# Fitting a minibinder to a transposase surface

This site on a transposase poses a mixed chemical problem. Its loops expose nonpolar side chains and backbone groups, while nearby helices and strands carry acidic and basic residues. A binder gains by covering nonpolar surface, but it must compensate for the water it strips from polar groups.

The target, possibly one domain of the protein: MNSIPVPHRIGEPQVQADFAPGTLDERLVDRLSRFLEEAEPVLFSPGTVPDPFSDSQDMFVRVGIMTDGTWVWQLAWADYVKYHRVAPPSEFLDHIISLNFTAPELTIERTLEIAEAEGLPLPE

The starting minibinder, 72 residues long: MSLLEWLPKYVPEEYYEEFKELFTRILEEYEKTKNEEKVIEKFLEVEIGGREIKLTKKQVEWILRFVKIALQ

Modelled complex:
Amino acid sequence: MNSIPVPHRIGEPQVQADFAPGTLDERLVDRLSRFLEEAEPVLFSPGTVPDPFSDSQDMFVRVGIMTDGTWVWQLAWADYVKYHRVAPPSEFLDHIISLNFTAPELTIERTLEIAEAEGLPLPE
Amino acid sequence: MSLLEWLPKYVPEEYYEEFKELFTRILEEYEKTKNEEKVIEKFLEVEIGGREIKLTKKQVEWILRFVKIALQ
Repeated sequence: MNSIPVPHRIGEPQVQADFAPGTLDERLVDRLSRFLEEAEPVLFSPGTVPDPFSDSQDMFVRVGIMTDGTWVWQLAWADYVKYHRVAPPSEFLDHIISLNFTAPELTIERTLEIAEAEGLPLPE
Repeated sequence: MSLLEWLPKYVPEEYYEEFKELFTRILEEYEKTKNEEKVIEKFLEVEIGGREIKLTKKQVEWILRFVKIALQ
């Protein structure tokens, strides 16, 4: 059972759901993982956490919060796709396909607005 | 704007120390080389807390935006 944070539209609550490795069409892996990691960072997060799809405790995935101006996801999703072929929710994948796997450029001001709209932790 | 004023808006508290270390190292390299492309290439893989961490080009560029502000 691999319950992980779900990519979500800006303003929707962050939830966790079960996902399975090996469910993504292999032909999409490179383009999708590049989209997921080359989009705009919302907040800086340099850490890693244990890879939930690996039985080994010394395998890790990256932490970070990304956006394309419509959706928000954890950077770890690029790793889930690349190393485990985990298919993201179909609505999100269809959205990425509609963008031809190309994330729009965002201004710093827009990324701050998105972070605030998402209620991301801004220390006091 | 000083580092203390903008850091809480952009970096979660649990990552402050890692970010400060990374920020300092990137700032020092940028002051030394004055070359964004070389700084980006150098910091795509870094070691923090005994682990190798891979950053994206966008993440290093994001940090560099704040490094440039700090140096003004």

Structures and binding changes alike are computed predictions, not laboratory measurements. Each variant is built from, and compared with, the best design so far, called the parent sequence. Replacements are always in the binder.

## Y10M and T56H

Y10 lies in helix 1 and T56 in a loop. The starting design cannot be placed reliably on the target, so neither has known contacts. The pair yields a binder predicted to grip about as firmly as the parent sequence. Its placement is still uncertain, and neither replacement is kept.

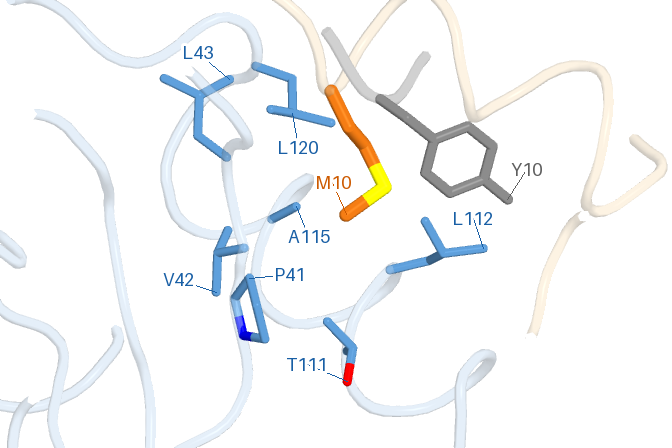
Y10M near target L43, L112 and A115, with the old side chain gray, the new one orange and target residues blue. Each close-up shows one of several predicted models, with close polar atoms joined by dashes; some don't hold up in repeat predictions, and the text doesn't count them.

## K54R and I63V

K54 sits in strand 2 and I63 in helix 4, again without assignable partners. Per the model, these replacements probably enhance recognition, and both are kept.

A defined pose emerges. R54 forms a salt bridge with target D79, hydrogen-bonds to Y83 and lies against R62, despite the like charges of R62 and K82. V63 meets target F44. Arginine's broad, flat headgroup may suit this polar patch, but either replacement could be responsible.

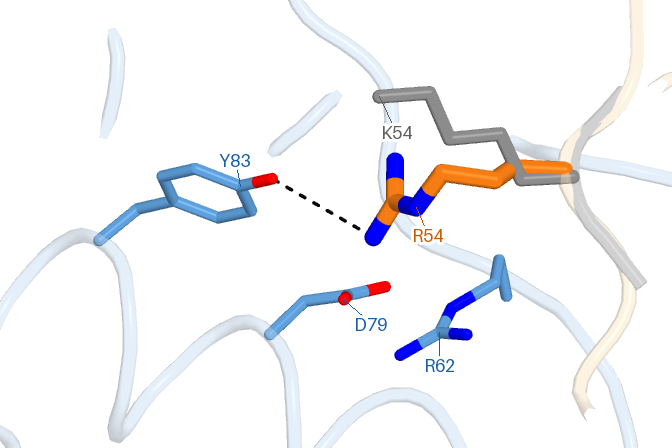
K54R with target R62, D79 and Y83.

## Y15L and K58L

Loop residue Y15 covers target S45, P46 and G47. K58, in helix 4, rests on target E38, A39 and P41 and forms salt bridges with E40 and E105. What the two leucines do is sharply reduce predicted binding, and they are discarded.

No reliable pose remains. Leucine supplies neither a ring nor a charge, and either loss could matter.

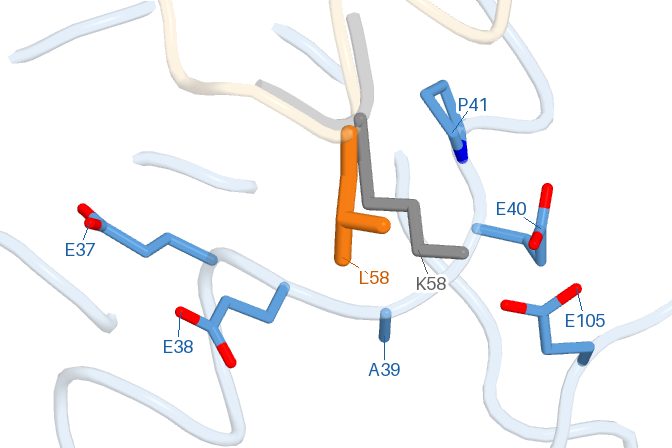
K58L, laid onto the parent sequence's pose, near target E38, E40 and E105.

## K58G and R65Q

K58 pairs with target E40 and E105, while R65, on the same helix, pairs with E40 and touches target I108. The predicted result is a setback, so the parent sequence stands.

The binder again lacks a settled placement. Removing two positive charges opposite an acidic patch is a plausible cause, although glycine may also loosen the helix.

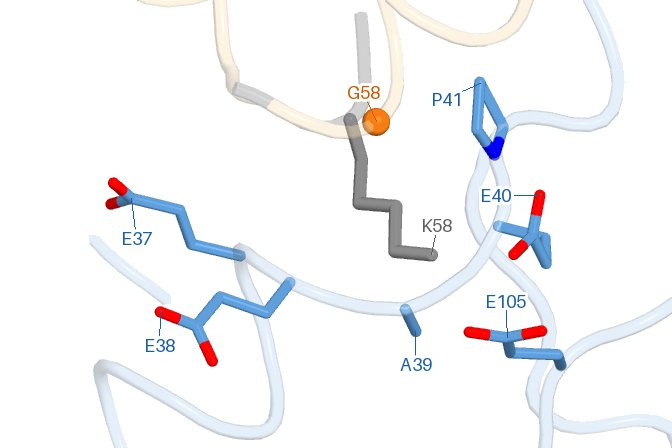
K58G with target E40, P41 and E105.

## W6L and W62F

W6 in helix 1 touches target P123. W62 in helix 4 lies against target P41 and F44 and hydrogen-bonds to the P41 backbone. These replacements render the modelled binder stickier, and both carry forward.

L6 only grazes target L112, and binder K9 shifts from P123 to L112. F62 keeps both packing partners without the hydrogen bond. Smaller side chains may let the binder seat better, though their contributions cannot be separated.

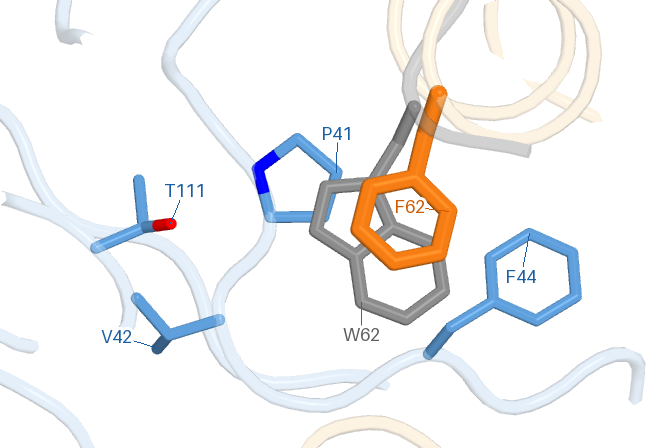
W62F with target P41, V42 and F44.

## K9R and Y15W

K9 in helix 1 leans on target L112, and Y15 spans target S45 to G47. This variant's predicted engagement likely fades, and it is set aside.

R9 finds no lasting partner. W15 hydrogen-bonds to target S45 and covers P46 and G47, while binder R54 loses its packing against target R62. The larger side chains may disturb the overall fit.

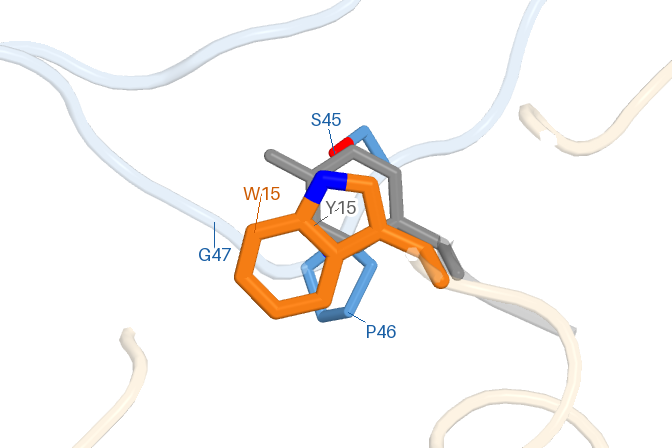
Y15W with target S45, P46 and G47.

## I53Y

I53, in strand 2, contacts target P46. Tyrosine yields a binder expected to grip more firmly, and it joins the parent sequence.

Y53 touches the same proline. Aromatic rings often stack well on proline, but the unchanged contact leaves the gain unexplained.

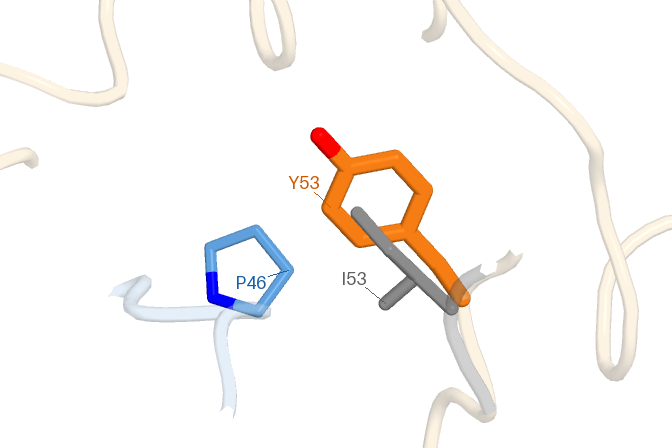
I53Y beside target P46.

## Y15W

Y15, lying across target S45, P46 and G47, is now replaced alone. Per the model, tryptophan probably impairs recognition, so tyrosine stays.

W15 keeps all these partners and adds a hydrogen bond to S45. The contacts do not explain the loss, which shows that an extra hydrogen bond need not be a net gain.

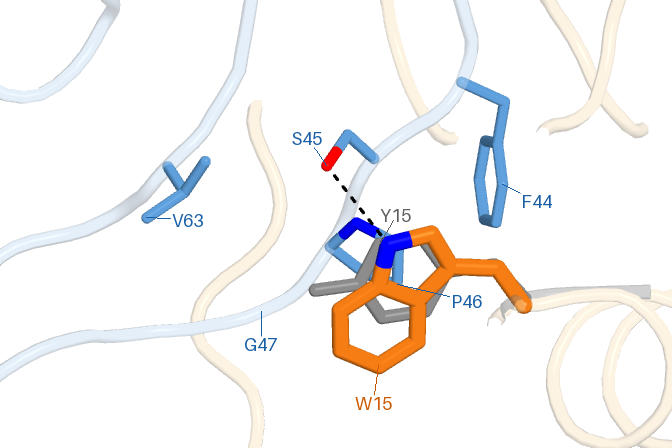
Y15W with target F44 through G47 and V63.

## K9R

In the current parent sequence, K9 rests against target P123. Arginine essentially leaves predicted binding as it was, and is not adopted.

R9 forms a salt bridge with target E116 and touches L122 and P123. These contacts may only just repay the cost of desolvating and ordering a flexible side chain.

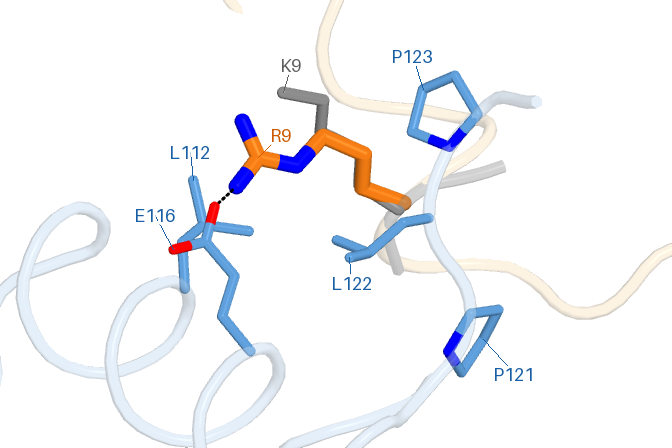
K9R with target E116, L122 and P123.

## P12D

Loop residue P12 sits against target L43. The computed verdict on aspartate is an improvement, and it is retained.

D12 makes a backbone-to-backbone hydrogen bond with target F44, and both touches and hydrogen-bonds to S45. Unlike proline, aspartate has a backbone NH and a polar side chain, which probably helps it pair with this target loop.

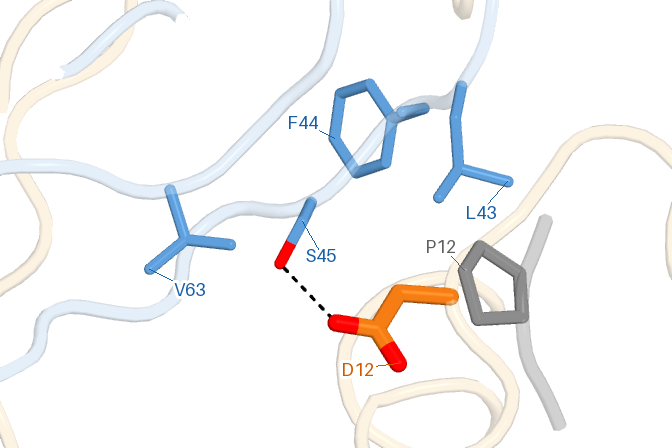
P12D with target L43, F44 and S45.

## D12F and Q59W

D12 hydrogen-bonds to target F44 and S45. Q59, in helix 4, touches F44 and hydrogen-bonds to the S45 backbone. The two aromatics render the modelled binder far less sticky, and both are dropped.

The complex has no dependable pose. Bulky rings may crowd this loop while removing its polar partners, but the blame cannot be divided.

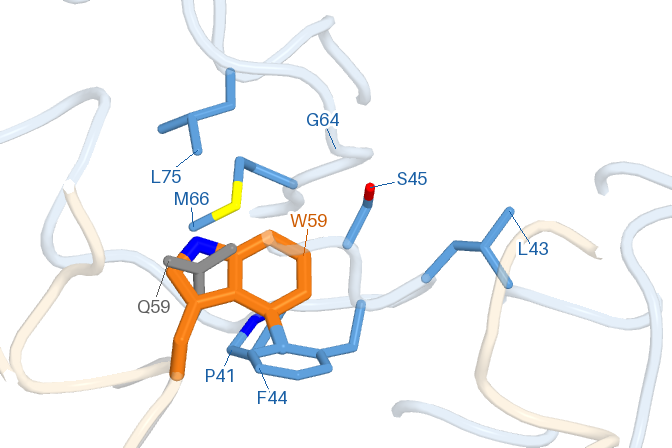
Q59W with target F44, S45 and L75.

## D12I and Y53L

D12 holds target F44 and S45, and Y53 lies on target P46. This variant's predicted engagement likely falls steeply, leaving the parent sequence in place.

I12 touches target L43 and S45 without aspartate's hydrogen bonds, while L53 still reaches P46. Lost polar pairing is a reasonable explanation, although the replacement at 53 may contribute.

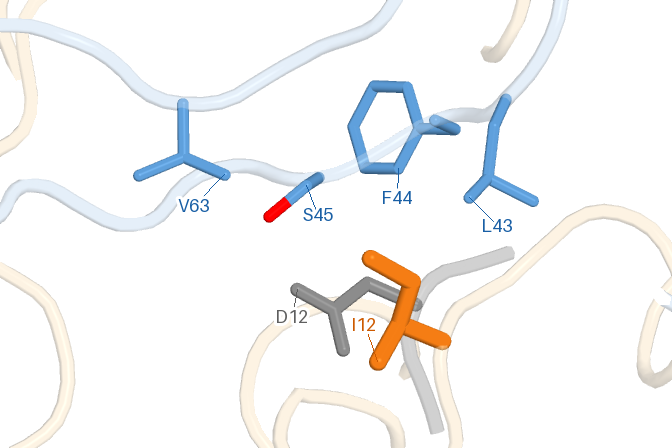
D12I with target L43, F44 and S45.

## I48V and Y53V

I48 in strand 1 has no persistent target contact, while Y53 meets target P46. The two valines yield a binder predicted to grip more firmly, and both are kept.

V48 remains without a partner and V53 still touches P46, while binder Y15 gains a hydrogen bond to the backbone of target T48. Valine suits strands, so the benefit may come through the binder's own shape. Position 53 evidently does not require a ring.

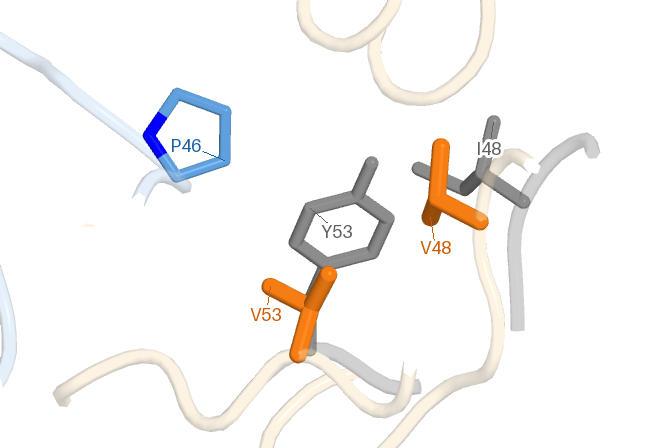
Y53V and I48V with target P46.

## F62I

F62 lies against target P41 and F44. Per the model, isoleucine probably impairs recognition severely, so phenylalanine remains.

I62 keeps P41 but loses F44, and binder K58 loses its salt bridge to target E105. A shorter, branched side chain seems unable to span both nonpolar partners as phenylalanine and tryptophan do.

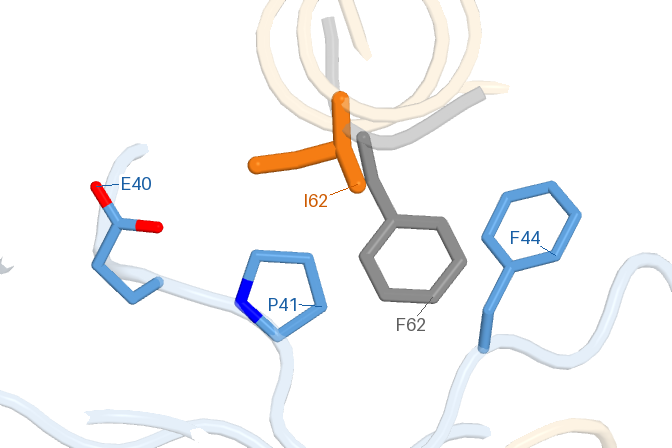
F62I with target E40, P41 and F44.

## F66M

F66, in helix 4, contacts target I108. What methionine does is reduce predicted binding, and it is not carried forward.

M66 has no stable target contact. A rigid ring probably covers I108 more reliably than a flexible chain, even though both are hydrophobic.

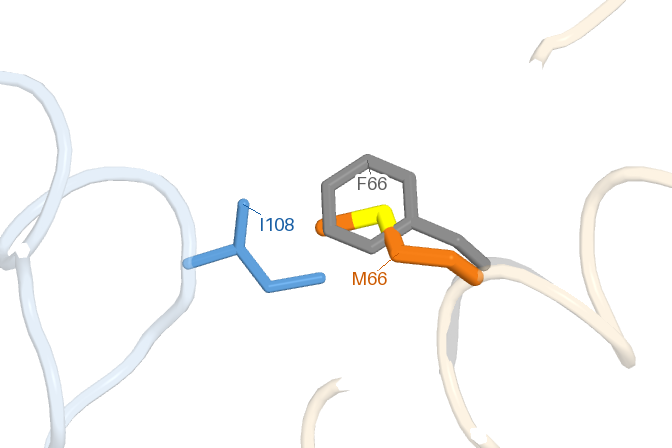
F66M beside target I108.

## Y15W and G49R

Y15 now covers target P46 and G47 and hydrogen-bonds to the T48 backbone. Binder loop residue G49 has no regular partner. The predicted result is an improvement, and both replacements enter the parent sequence.

W15 spreads over target P46, G47 and T48, while R49 makes no lasting contact. Binder V53 moves from P46 to T48, R51 reaches target F60, and L3 reaches target I108. Since Y15W alone is unfavorable in an earlier parent sequence, the gain may depend on R49, the intervening changes, or both.

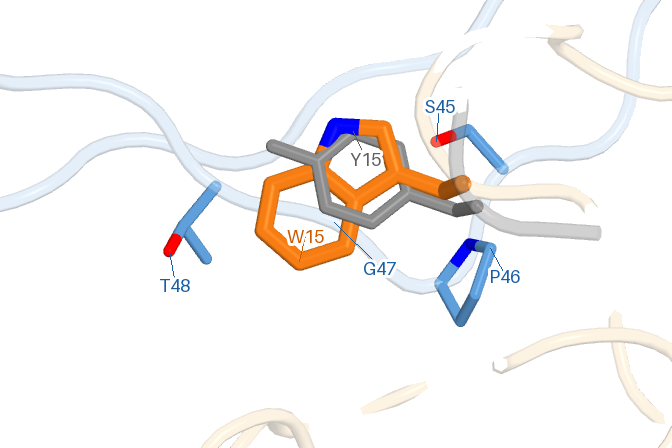
Y15W with target S45 through T48.

## L55F

Loop residue L55 rests on target P46. Phenylalanine renders the modelled binder less sticky, so leucine is retained.

F55 reaches both target F44 and P46. However, binder Q59 loses its hydrogen bond to target S45, T56 leaves target L75, and K9 loses a salt bridge to target E116. The ring may win its extra contact by displacing others.

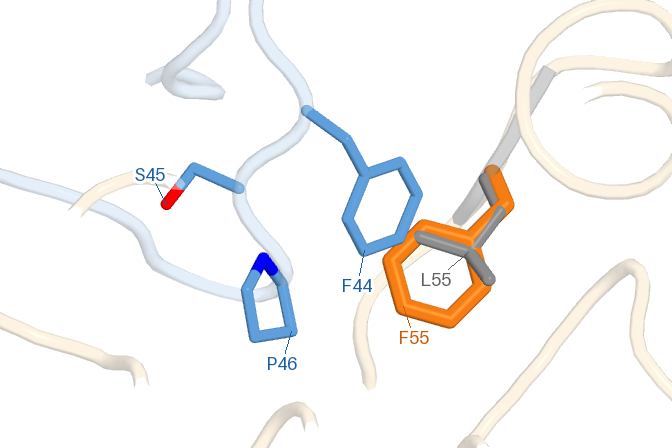
L55F with target F44, S45 and P46.

## D12I and V63I

D12 touches target L43 and S45 and hydrogen-bonds to F44 and S45, while V63 contacts F44. This variant's predicted engagement likely weakens greatly, and it is discarded.

I12 keeps the packing and the backbone bond to F44 but loses the bond to S45. I63 still meets F44, though binder L22 no longer does. The missing hydrogen bond, crowding around F44, or both could be responsible.

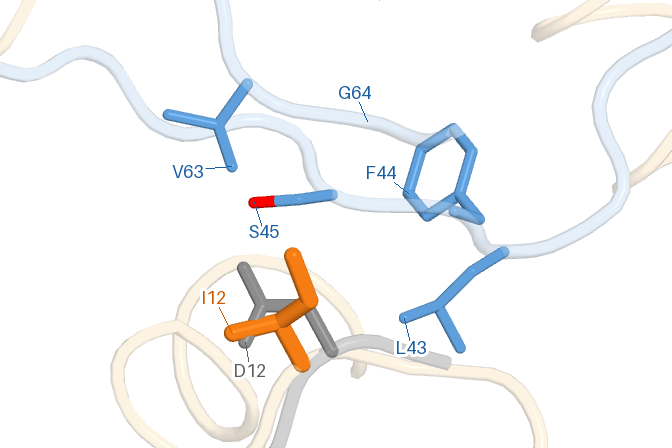
D12I with target L43, F44, S45 and V63.

## The final design

The best design is the Y15W and G49R variant, which also carries W6L, P12D, I48V, I53V, K54R, W62F and I63V relative to the start. It has a confidently modelled interface and is predicted to bind far better than the starting design.

Its sequence: MSLLELLPKYVDEEWYEEFKELFTRILEEYEKTKNEEKVIEKFLEVEVRGREVRLTKKQVEFVLRFVKIALQ

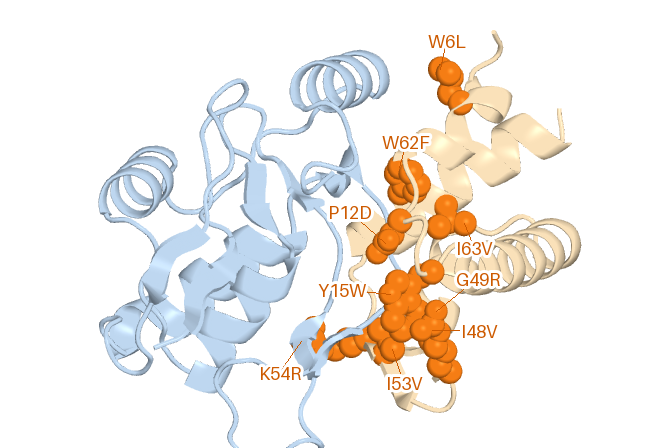
The final complex, with the target pale blue, the binder pale orange and side chains that differ from the start as orange spheres.

## What this target wants

The predictions favor a binder that surrounds target F44 with nonpolar side chains, here F19, L22, F62 and V63. Binder position 62 does best with an aromatic ring spanning target P41 and F44, and position 66 prefers phenylalanine to methionine against target I108.

Along the target's F44 and S45, they favor hydrogen-bonding partners, especially aspartate at binder position 12 and probably glutamine at 59. Positive side chains at binder positions 54, 58 and 65 complement target E37, E40 and E105, although the evidence for them comes from paired replacements. Binder positions 15, 53 and 55 cover target P46 to T48, with an aromatic residue at 15 and leucine at 55. The best size at 15 and 53 appears to depend on the surrounding sequence.

The predictions argue against stripping positive charge from helix 4, placing large nonpolar residues at 12, giving up the rings at 62 and 66, or enlarging 55 for the sake of an added contact.